The target is a bacterial peptidase A2 domain-containing protein.

Target sequence: MRIDGQWLVCDDGVIRPVISGEIQAANGSWEKSEFLVDTGADRTVFSAATLARLGLQPSVVHGGLSGVGGMASAVIVDTRMRLTREGAGKVVFRGQYAAVTELEALDISVLGRDITGLFAVIVDQLHDVVCLLGQRHRYRIEQD

Starting antibody Fv (heavy chain H: and light chain L:, each numbered sequentially; target residues carry no prefix): VH: EVQLVESGGGLIQPGGSLRLSCAASGLTVSNAAMHWVRQAPGKGLEWVSVLYSSGLILYADSVKGRFTISRNNSKNTLYLQMNSLRAEDTAIYYCARQKLRRLYSWGQGTLVTVSS VL: DIQMTQSPSSVSASVGDRVTITCRASQGNTDSLAWYQQKPGKAPQLLIYALIILHSGVPPRFSGSGSGTDFTLTITSLQPEDFASYYCQQGHYDALFTFGGGTKVEIK

This is the structural model for those sequences.
Amino acid sequence: MRIDGQWLVCDDGVIRPVISGEIQAANGSWEKSEFLVDTGADRTVFSAATLARLGLQPSVVHGGLSGVGGMASAVIVDTRMRLTREGAGKVVFRGQYAAVTELEALDISVLGRDITGLFAVIVDQLHDVVCLLGQRHRYRIEQD
Amino acid sequence: EVQLVESGGGLIQPGGSLRLSCAASGLTVSNAAMHWVRQAPGKGLEWVSVLYSSGLILYADSVKGRFTISRNNSKNTLYLQMNSLRAEDTAIYYCARQKLRRLYSWGQGTLVTVSS
Amino acid sequence: DIQMTQSPSSVSASVGDRVTITCRASQGNTDSLAWYQQKPGKAPQLLIYALIILHSGVPPRFSGSGSGTDFTLTITSLQPEDFASYYCQQGHYDALFTFGGGTKVEIK
């Protein structure tokens, strides 16, 4: 299983790896979103703009969420995400995801290790490659 | 409060050169994504160029090779050097600040007229 | 490049009317679309971003919607101050910022 991503130019002009996906809204529709691939993030975190589109009833989380632009006010939502695999199939993940409530806390939602930890992650800026690999693999690093 | 004030517009003959300035306050230009957007009389908005805090620069195809975006960090000022001007470059030129991938703050514009 | 097709190019409406403006992207991701308002003789101002989020101070009669490549700006009860031109804009892939052709809203 392979999920392909792309490179996005962010507000600072830095090109960052993203994966397009969808989040199920309260009305059952699938809302498209971009996710920064962040192997340093423990959890997937939705931006406030993304949260606003979902209409979900969040649980109140006491305290902030650190490591996302510093400390930010956050909530938890219980919903489904799906990513597109090779051959246009969908991979669905149901879980509790964090979301920031302040619009300026996070420009783009973040795909954390709760999702990326299920895959081998390839981030190859030199060749414009971003992908998640889900099958068992063996590899050897060789120098020519 | 962010304020952006453009200056340097005027009347110029085809083939001439002009430099526009955008003085900023309430933000640090070197930490922001700064844009030029133009609007020909009676026409819509046309994106011209961006300078990112990383140093990445992009231009619209219509101005590549003729226009140069730059900044002076000590003056907190964005510039647009326009060379080889054509009649179709006649427009109001706005500077704008990008935030959350949107043009959040806009200046008032400065008019550039290119005619013989 | 992503091309933005905006319609109608103009509309005449009365105070209190519902006005709908559409924007179609040639391709791309929908979460970066913005709408701008430009009153005559003034600079553009951000109206809506992230498809649906009203910029500070924008009245609730404005709303944004859309999915895929098709997006809509709606004014539910047109007021005299809404006489303006409206532009959609997307700046996602390729780092280019492309505007729609604009829609002029005229109040009868």

Every structure and binding outcome here comes from a computed prediction of the interface, not from a measurement.

The first mutant combined H:Leu56Tyr with H:Arg101Val and ranked far worse than the starting design. H:Leu56, in CDR-H2, had rested against Gly13. H:Arg101, in CDR-H3, had formed a salt bridge with Asp107, touched Ile108 and hydrogen-bonded to Asp11 through its backbone. The mutant could not be placed reliably on the target. Valine cannot pair with an acid, though the bulkier tyrosine may also have contributed.

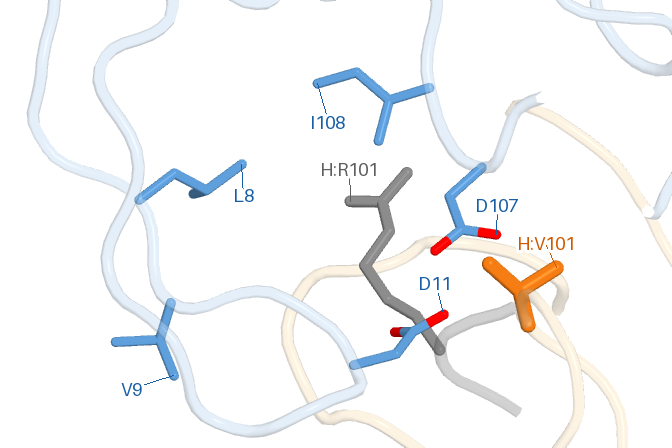
H:Arg101Val near Leu8, Val9, Asp11, Asp107 and Ile108, with the old side chain in gray, the new one in orange and target residues in blue. Throughout, dashed lines are the polar contacts of just the one model drawn; the text follows the consensus of the predictions, so the two can differ.

Together, H:Ala33Tyr, H:Tyr52His and L:Asp31Ile were predicted to impair binding severely. H:Ala33 had grazed Asp11, H:Tyr52 had lain across Val9, Asp11, Asp12 and Gly13, and L:Asp31 had hydrogen-bonded to the Glu34 backbone. No dependable pose emerged. Crowding near Asp11, a smaller ring or the loss of a polar side chain could each have been responsible.

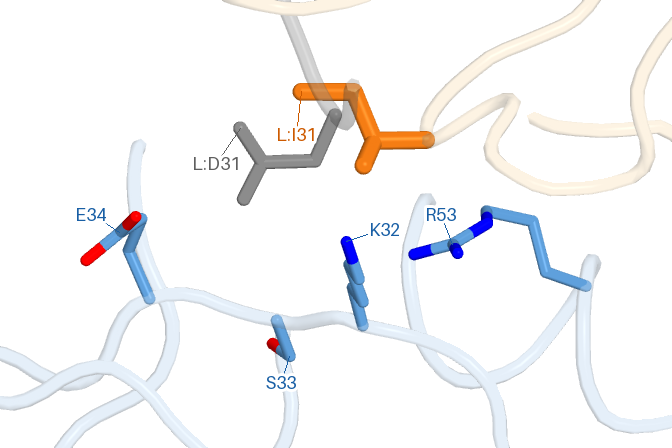
L:Asp31Ile beside Lys32, Ser33, Glu34 and Arg53.

With H:Ala33Gly and H:Ser54Asn, the modelled interface improved, and this mutant became the best design so far. Glycine, like alanine, only brushed Asp11. In CDR-H2, the serine's hydrogen bonds to the Asp12 backbone gave way to one between asparagine and the Gly13 backbone. The longer amide may suit the exposed backbone of this turn, but neither mutation was tested alone.

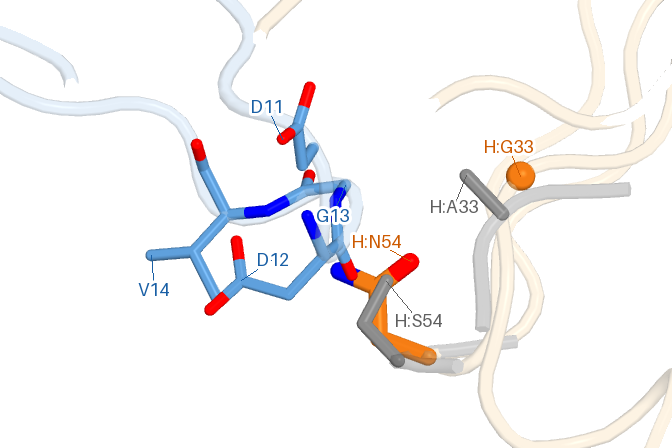
H:Ser54Asn and H:Ala33Gly with Asp11, Asp12, Gly13 and Val14.

Adding H:Leu56Met and L:Asp31Asn gave a mutant predicted to bind far worse. The leucine had contacted Gly13, while the aspartate had hydrogen-bonded to Ser33 and the Glu34 backbone. Both replacements look mild, yet the model found no convincing complex. The aspartate's charge or the leucine's branched shape may have mattered.

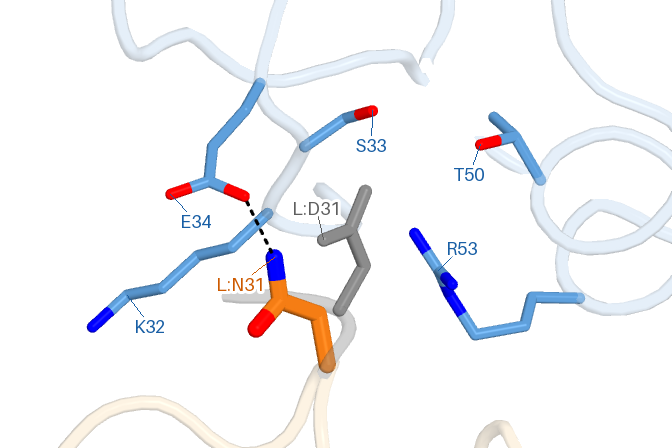
L:Asp31Asn among Lys32, Ser33, Glu34, Thr50 and Arg53.

The pair L:Gly28Arg and L:Leu51Thr was predicted to be very harmful. L:Gly28 had made no consistent contact, whereas L:Leu51, in CDR-L2, had leaned on Arg53. The mutant's placement was uncertain. Threonine offers less nonpolar surface to an arginine's long side chain, and replacing glycine might have strained CDR-L1.

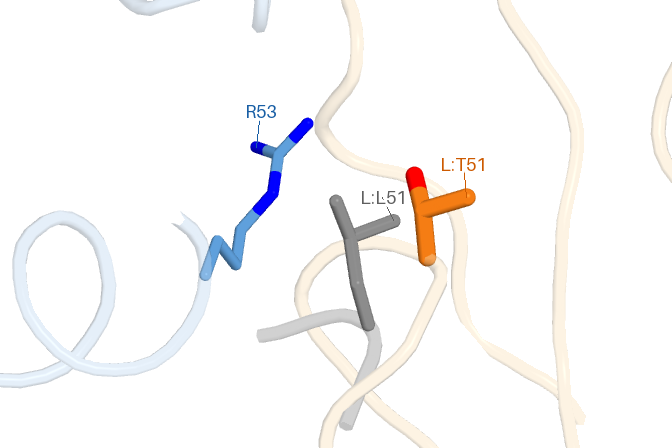
L:Leu51Thr next to Arg53.

A mutant carrying H:Tyr52Trp and L:Leu96Tyr ranked worse than the best design so far. Tryptophan kept the tyrosine's contacts with Val9, Asp12 and Gly13 but lost the one with Asp11, suggesting that the larger ring fitted the turn less well. Position L:96 had no lasting contact before or after, although an indirect effect remained possible.

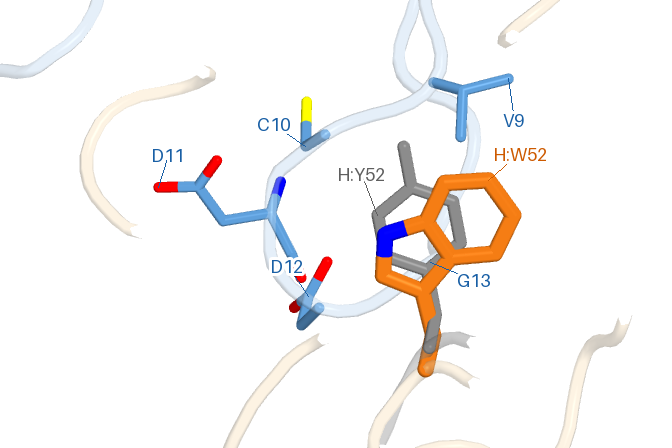
H:Tyr52Trp against Val9, Cys10, Asp11, Asp12 and Gly13.

The modelled interface deteriorated sharply with H:Gln98Ile and L:Thr30Ser. H:Gln98, in CDR-H3, had touched and hydrogen-bonded to Asp11, while L:Thr30 had only skimmed Glu34. There was no trustworthy pose to inspect. An isoleucine side chain cannot donate a hydrogen bond to a carboxylate, making it the likelier cause.

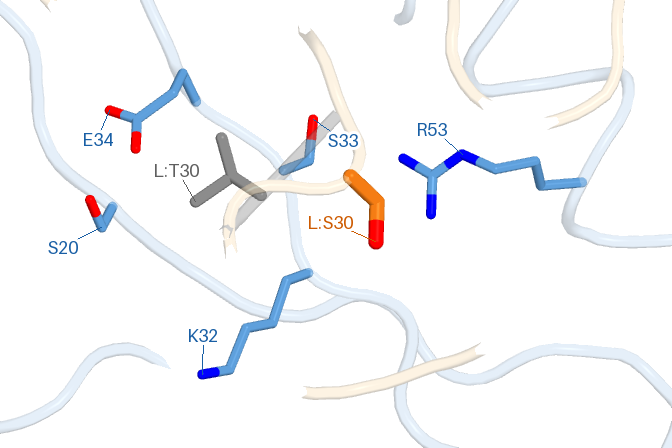
L:Thr30Ser, laid onto the earlier design's pose, with Ser20, Lys32, Ser33, Glu34 and Arg53.

On its own, H:Leu100Gln was predicted to be helpful, and it was carried forward. Glutamine preserved the leucine's backbone hydrogen bond to Asp11 and its contact with Asp107, and added a hydrogen bond to the Leu103 backbone. An amide probably suits this acidic, polar patch better than a hydrocarbon does.

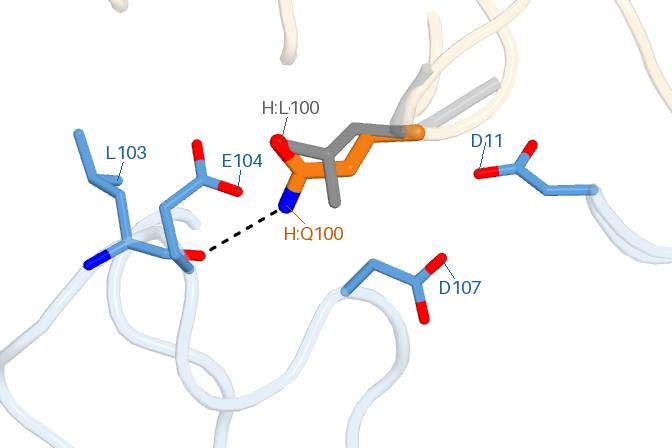
H:Leu100Gln with Asp11, Leu103, Glu104 and Asp107.

Next came H:Gln98Arg alone, which ranked far worse. The glutamine had hydrogen-bonded to Asp11, and arginine would seem a natural partner for that acid, but the mutant had no reliable binding pose. The contacts did not explain this; the longer side chain may not have fitted these particular surroundings.

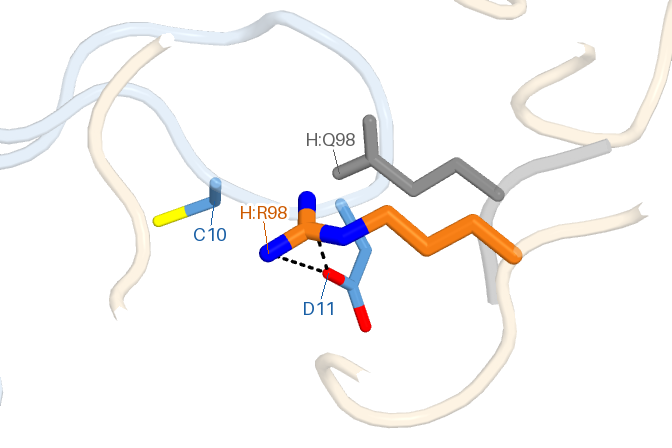
H:Gln98Arg beside Cys10 and Asp11.

The combination of H:Leu56Val, L:Tyr49Arg and L:Tyr93Phe was predicted to bind much worse. H:Leu56 had contacted Gly13, and the framework residue L:Tyr49 had just reached Leu103. L:Tyr93, in CDR-L3, had lain against Gln6, Leu8 and Glu34 and hydrogen-bonded to Ser20 and Glu34. Phenylalanine lacks the hydroxyl for such bonds, but with no credible pose and several mutations, the cause stayed open.

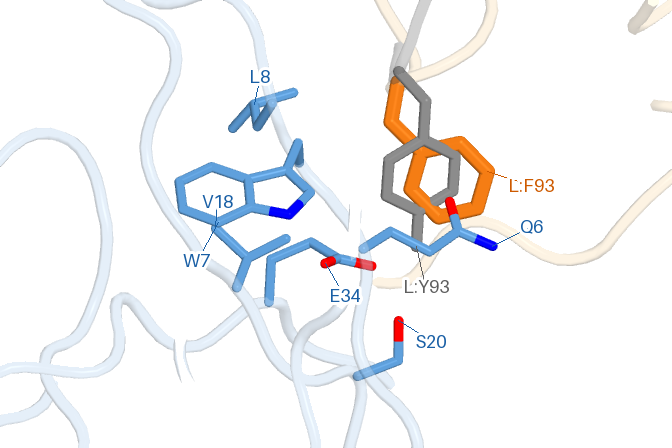
L:Tyr93Phe, laid onto the earlier design's pose, with Gln6, Trp7, Leu8, Val18, Ser20 and Glu34.

By itself, L:Tyr93Pro was predicted to be strongly harmful. Proline still touched Gln6 and made a backbone hydrogen bond with Val9, but the contacts with Leu8, Ser20 and Glu34 disappeared. A new salt bridge between L:Asp31 and Arg53 did not compensate. The tyrosine's reach and polar tip therefore seemed important, though proline may also have altered the loop.

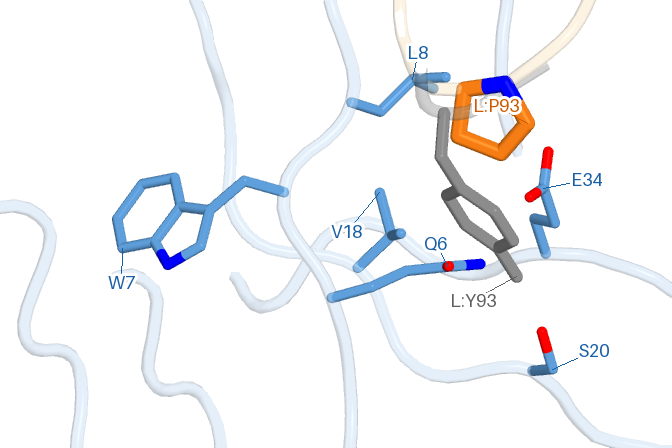
L:Tyr93Pro near Gln6, Trp7, Leu8, Val18, Ser20 and Glu34.

H:Tyr52Phe with L:Ala95Gly was predicted to improve binding, giving a new best design so far. Phenylalanine retained the contacts with Val9, Asp11, Asp12 and Gly13, so the hydroxyl appeared dispensable here. Glycine made less contact with Val9 than alanine had, and L:Asp31 gained a salt bridge with Arg53. A small shift in fit may explain the gain, which could not be assigned to either mutation.

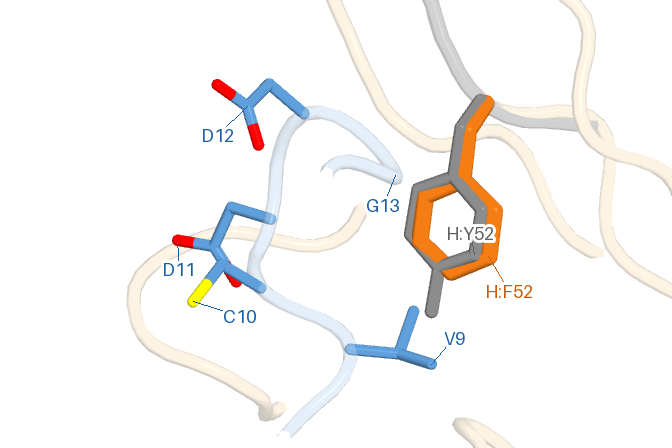
H:Tyr52Phe against Val9, Cys10, Asp11, Asp12 and Gly13.

The mutant with H:Asn31Glu, H:Gln98Arg and L:Thr30Pro ranked better, and all three mutations were kept. H:Arg98 replaced the glutamine's hydrogen bond to Asp11 with a salt bridge. L:Pro30 rested on Lys32, where threonine had hydrogen-bonded to the backbone, and position H:31 stayed clear of steady contact. Glu34 gained a salt bridge from H:Arg101 and a hydrogen bond from L:Asn29. Meanwhile, L:Asp31 no longer packed against Glu34 but had its negative charge close to that acid, and H:Gln100 lost its bond to Leu103. Since H:Gln98Arg alone had ranked far worse earlier, its effect apparently depended on the accompanying mutations or those adopted in between.

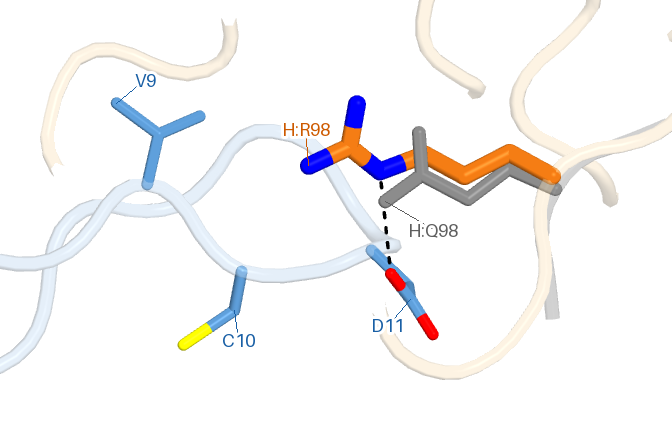
H:Gln98Arg with Val9, Cys10 and Asp11.

With L:Asp31Arg and L:Tyr93Val, the modelled interface deteriorated greatly. Arginine turned the like-charge encounter with Glu34 into a salt bridge, but gave up the aspartate's bonds to Ser33, the Glu34 backbone and Arg53. Valine kept Gln6, Leu8 and the backbone bond with Val9, while losing Val18 and Glu34. The hydrogen bonds from L:Gly28 to Lys32 and L:Asn29 to Glu34 also vanished, as did H:Asn54's packing on Asp12. Relieving the repulsion apparently could not offset these losses.

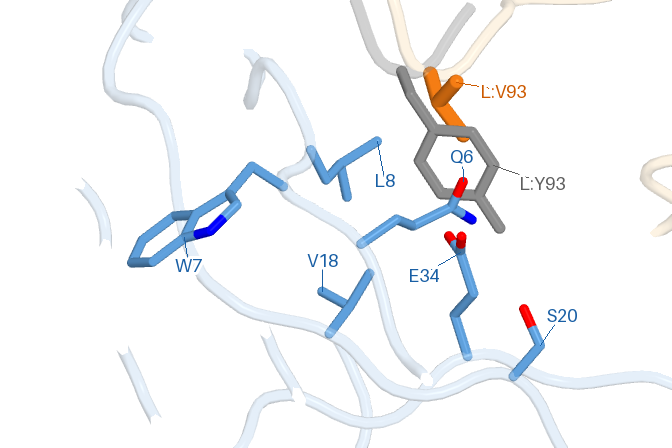
L:Tyr93Val among Gln6, Trp7, Leu8, Val18, Ser20 and Glu34.

The best design overall ranked far better than the start and had a confidently predicted interface. It carried H:Asn31Glu, H:Ala33Gly, H:Tyr52Phe, H:Ser54Asn, H:Gln98Arg, H:Leu100Gln, L:Thr30Pro and L:Ala95Gly.

Final sequence: VH: EVQLVESGGGLIQPGGSLRLSCAASGLTVSEAGMHWVRQAPGKGLEWVSVLFSNGLILYADSVKGRFTISRNNSKNTLYLQMNSLRAEDTAIYYCARRKQRRLYSWGQGTLVTVSS VL: DIQMTQSPSSVSASVGDRVTITCRASQGNPDSLAWYQQKPGKAPQLLIYALIILHSGVPPRFSGSGSGTDFTLTITSLQPEDFASYYCQQGHYDGLFTFGGGTKVEIK

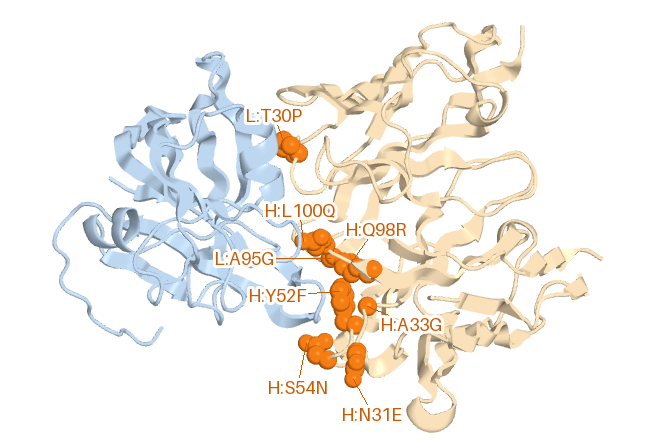
The whole final complex, with the target in pale blue, the binder in pale orange and side chains that differ from the start as orange spheres.

Against this target, the predictions favored a close fit around the turn from Val9 to Gly13: a phenylalanine-sized ring at H:52, small polar residues at H:53 and H:54 to bond with its backbone, and leucine at H:56. The nearby acids were best met by polar or basic CDR-H3 residues. H:Arg98 paired with Asp11, though it was favored only in the later setting. H:Lys99 paired with Glu104, H:Gln100 hydrogen-bonded to Asp107, and H:Arg101 ended up paired with Glu34.

On the light chain, the predictions favored tyrosine at L:93, spanning Gln6, Leu8, Val18 and Glu34, and aspartate at L:31, linking Ser33, the Glu34 backbone and Arg53. Nonpolar side chains at L:51 to L:53 covered Ala49, Ala52, Arg53 and Leu103. The clearest change to avoid was proline at L:93. Mutants that otherwise replaced L:Tyr93, changed L:Asp31 or H:Leu56, put tryptophan or histidine at H:52, or made H:98 or H:101 nonpolar also ranked worse, although each carried other mutations that may have shared the blame.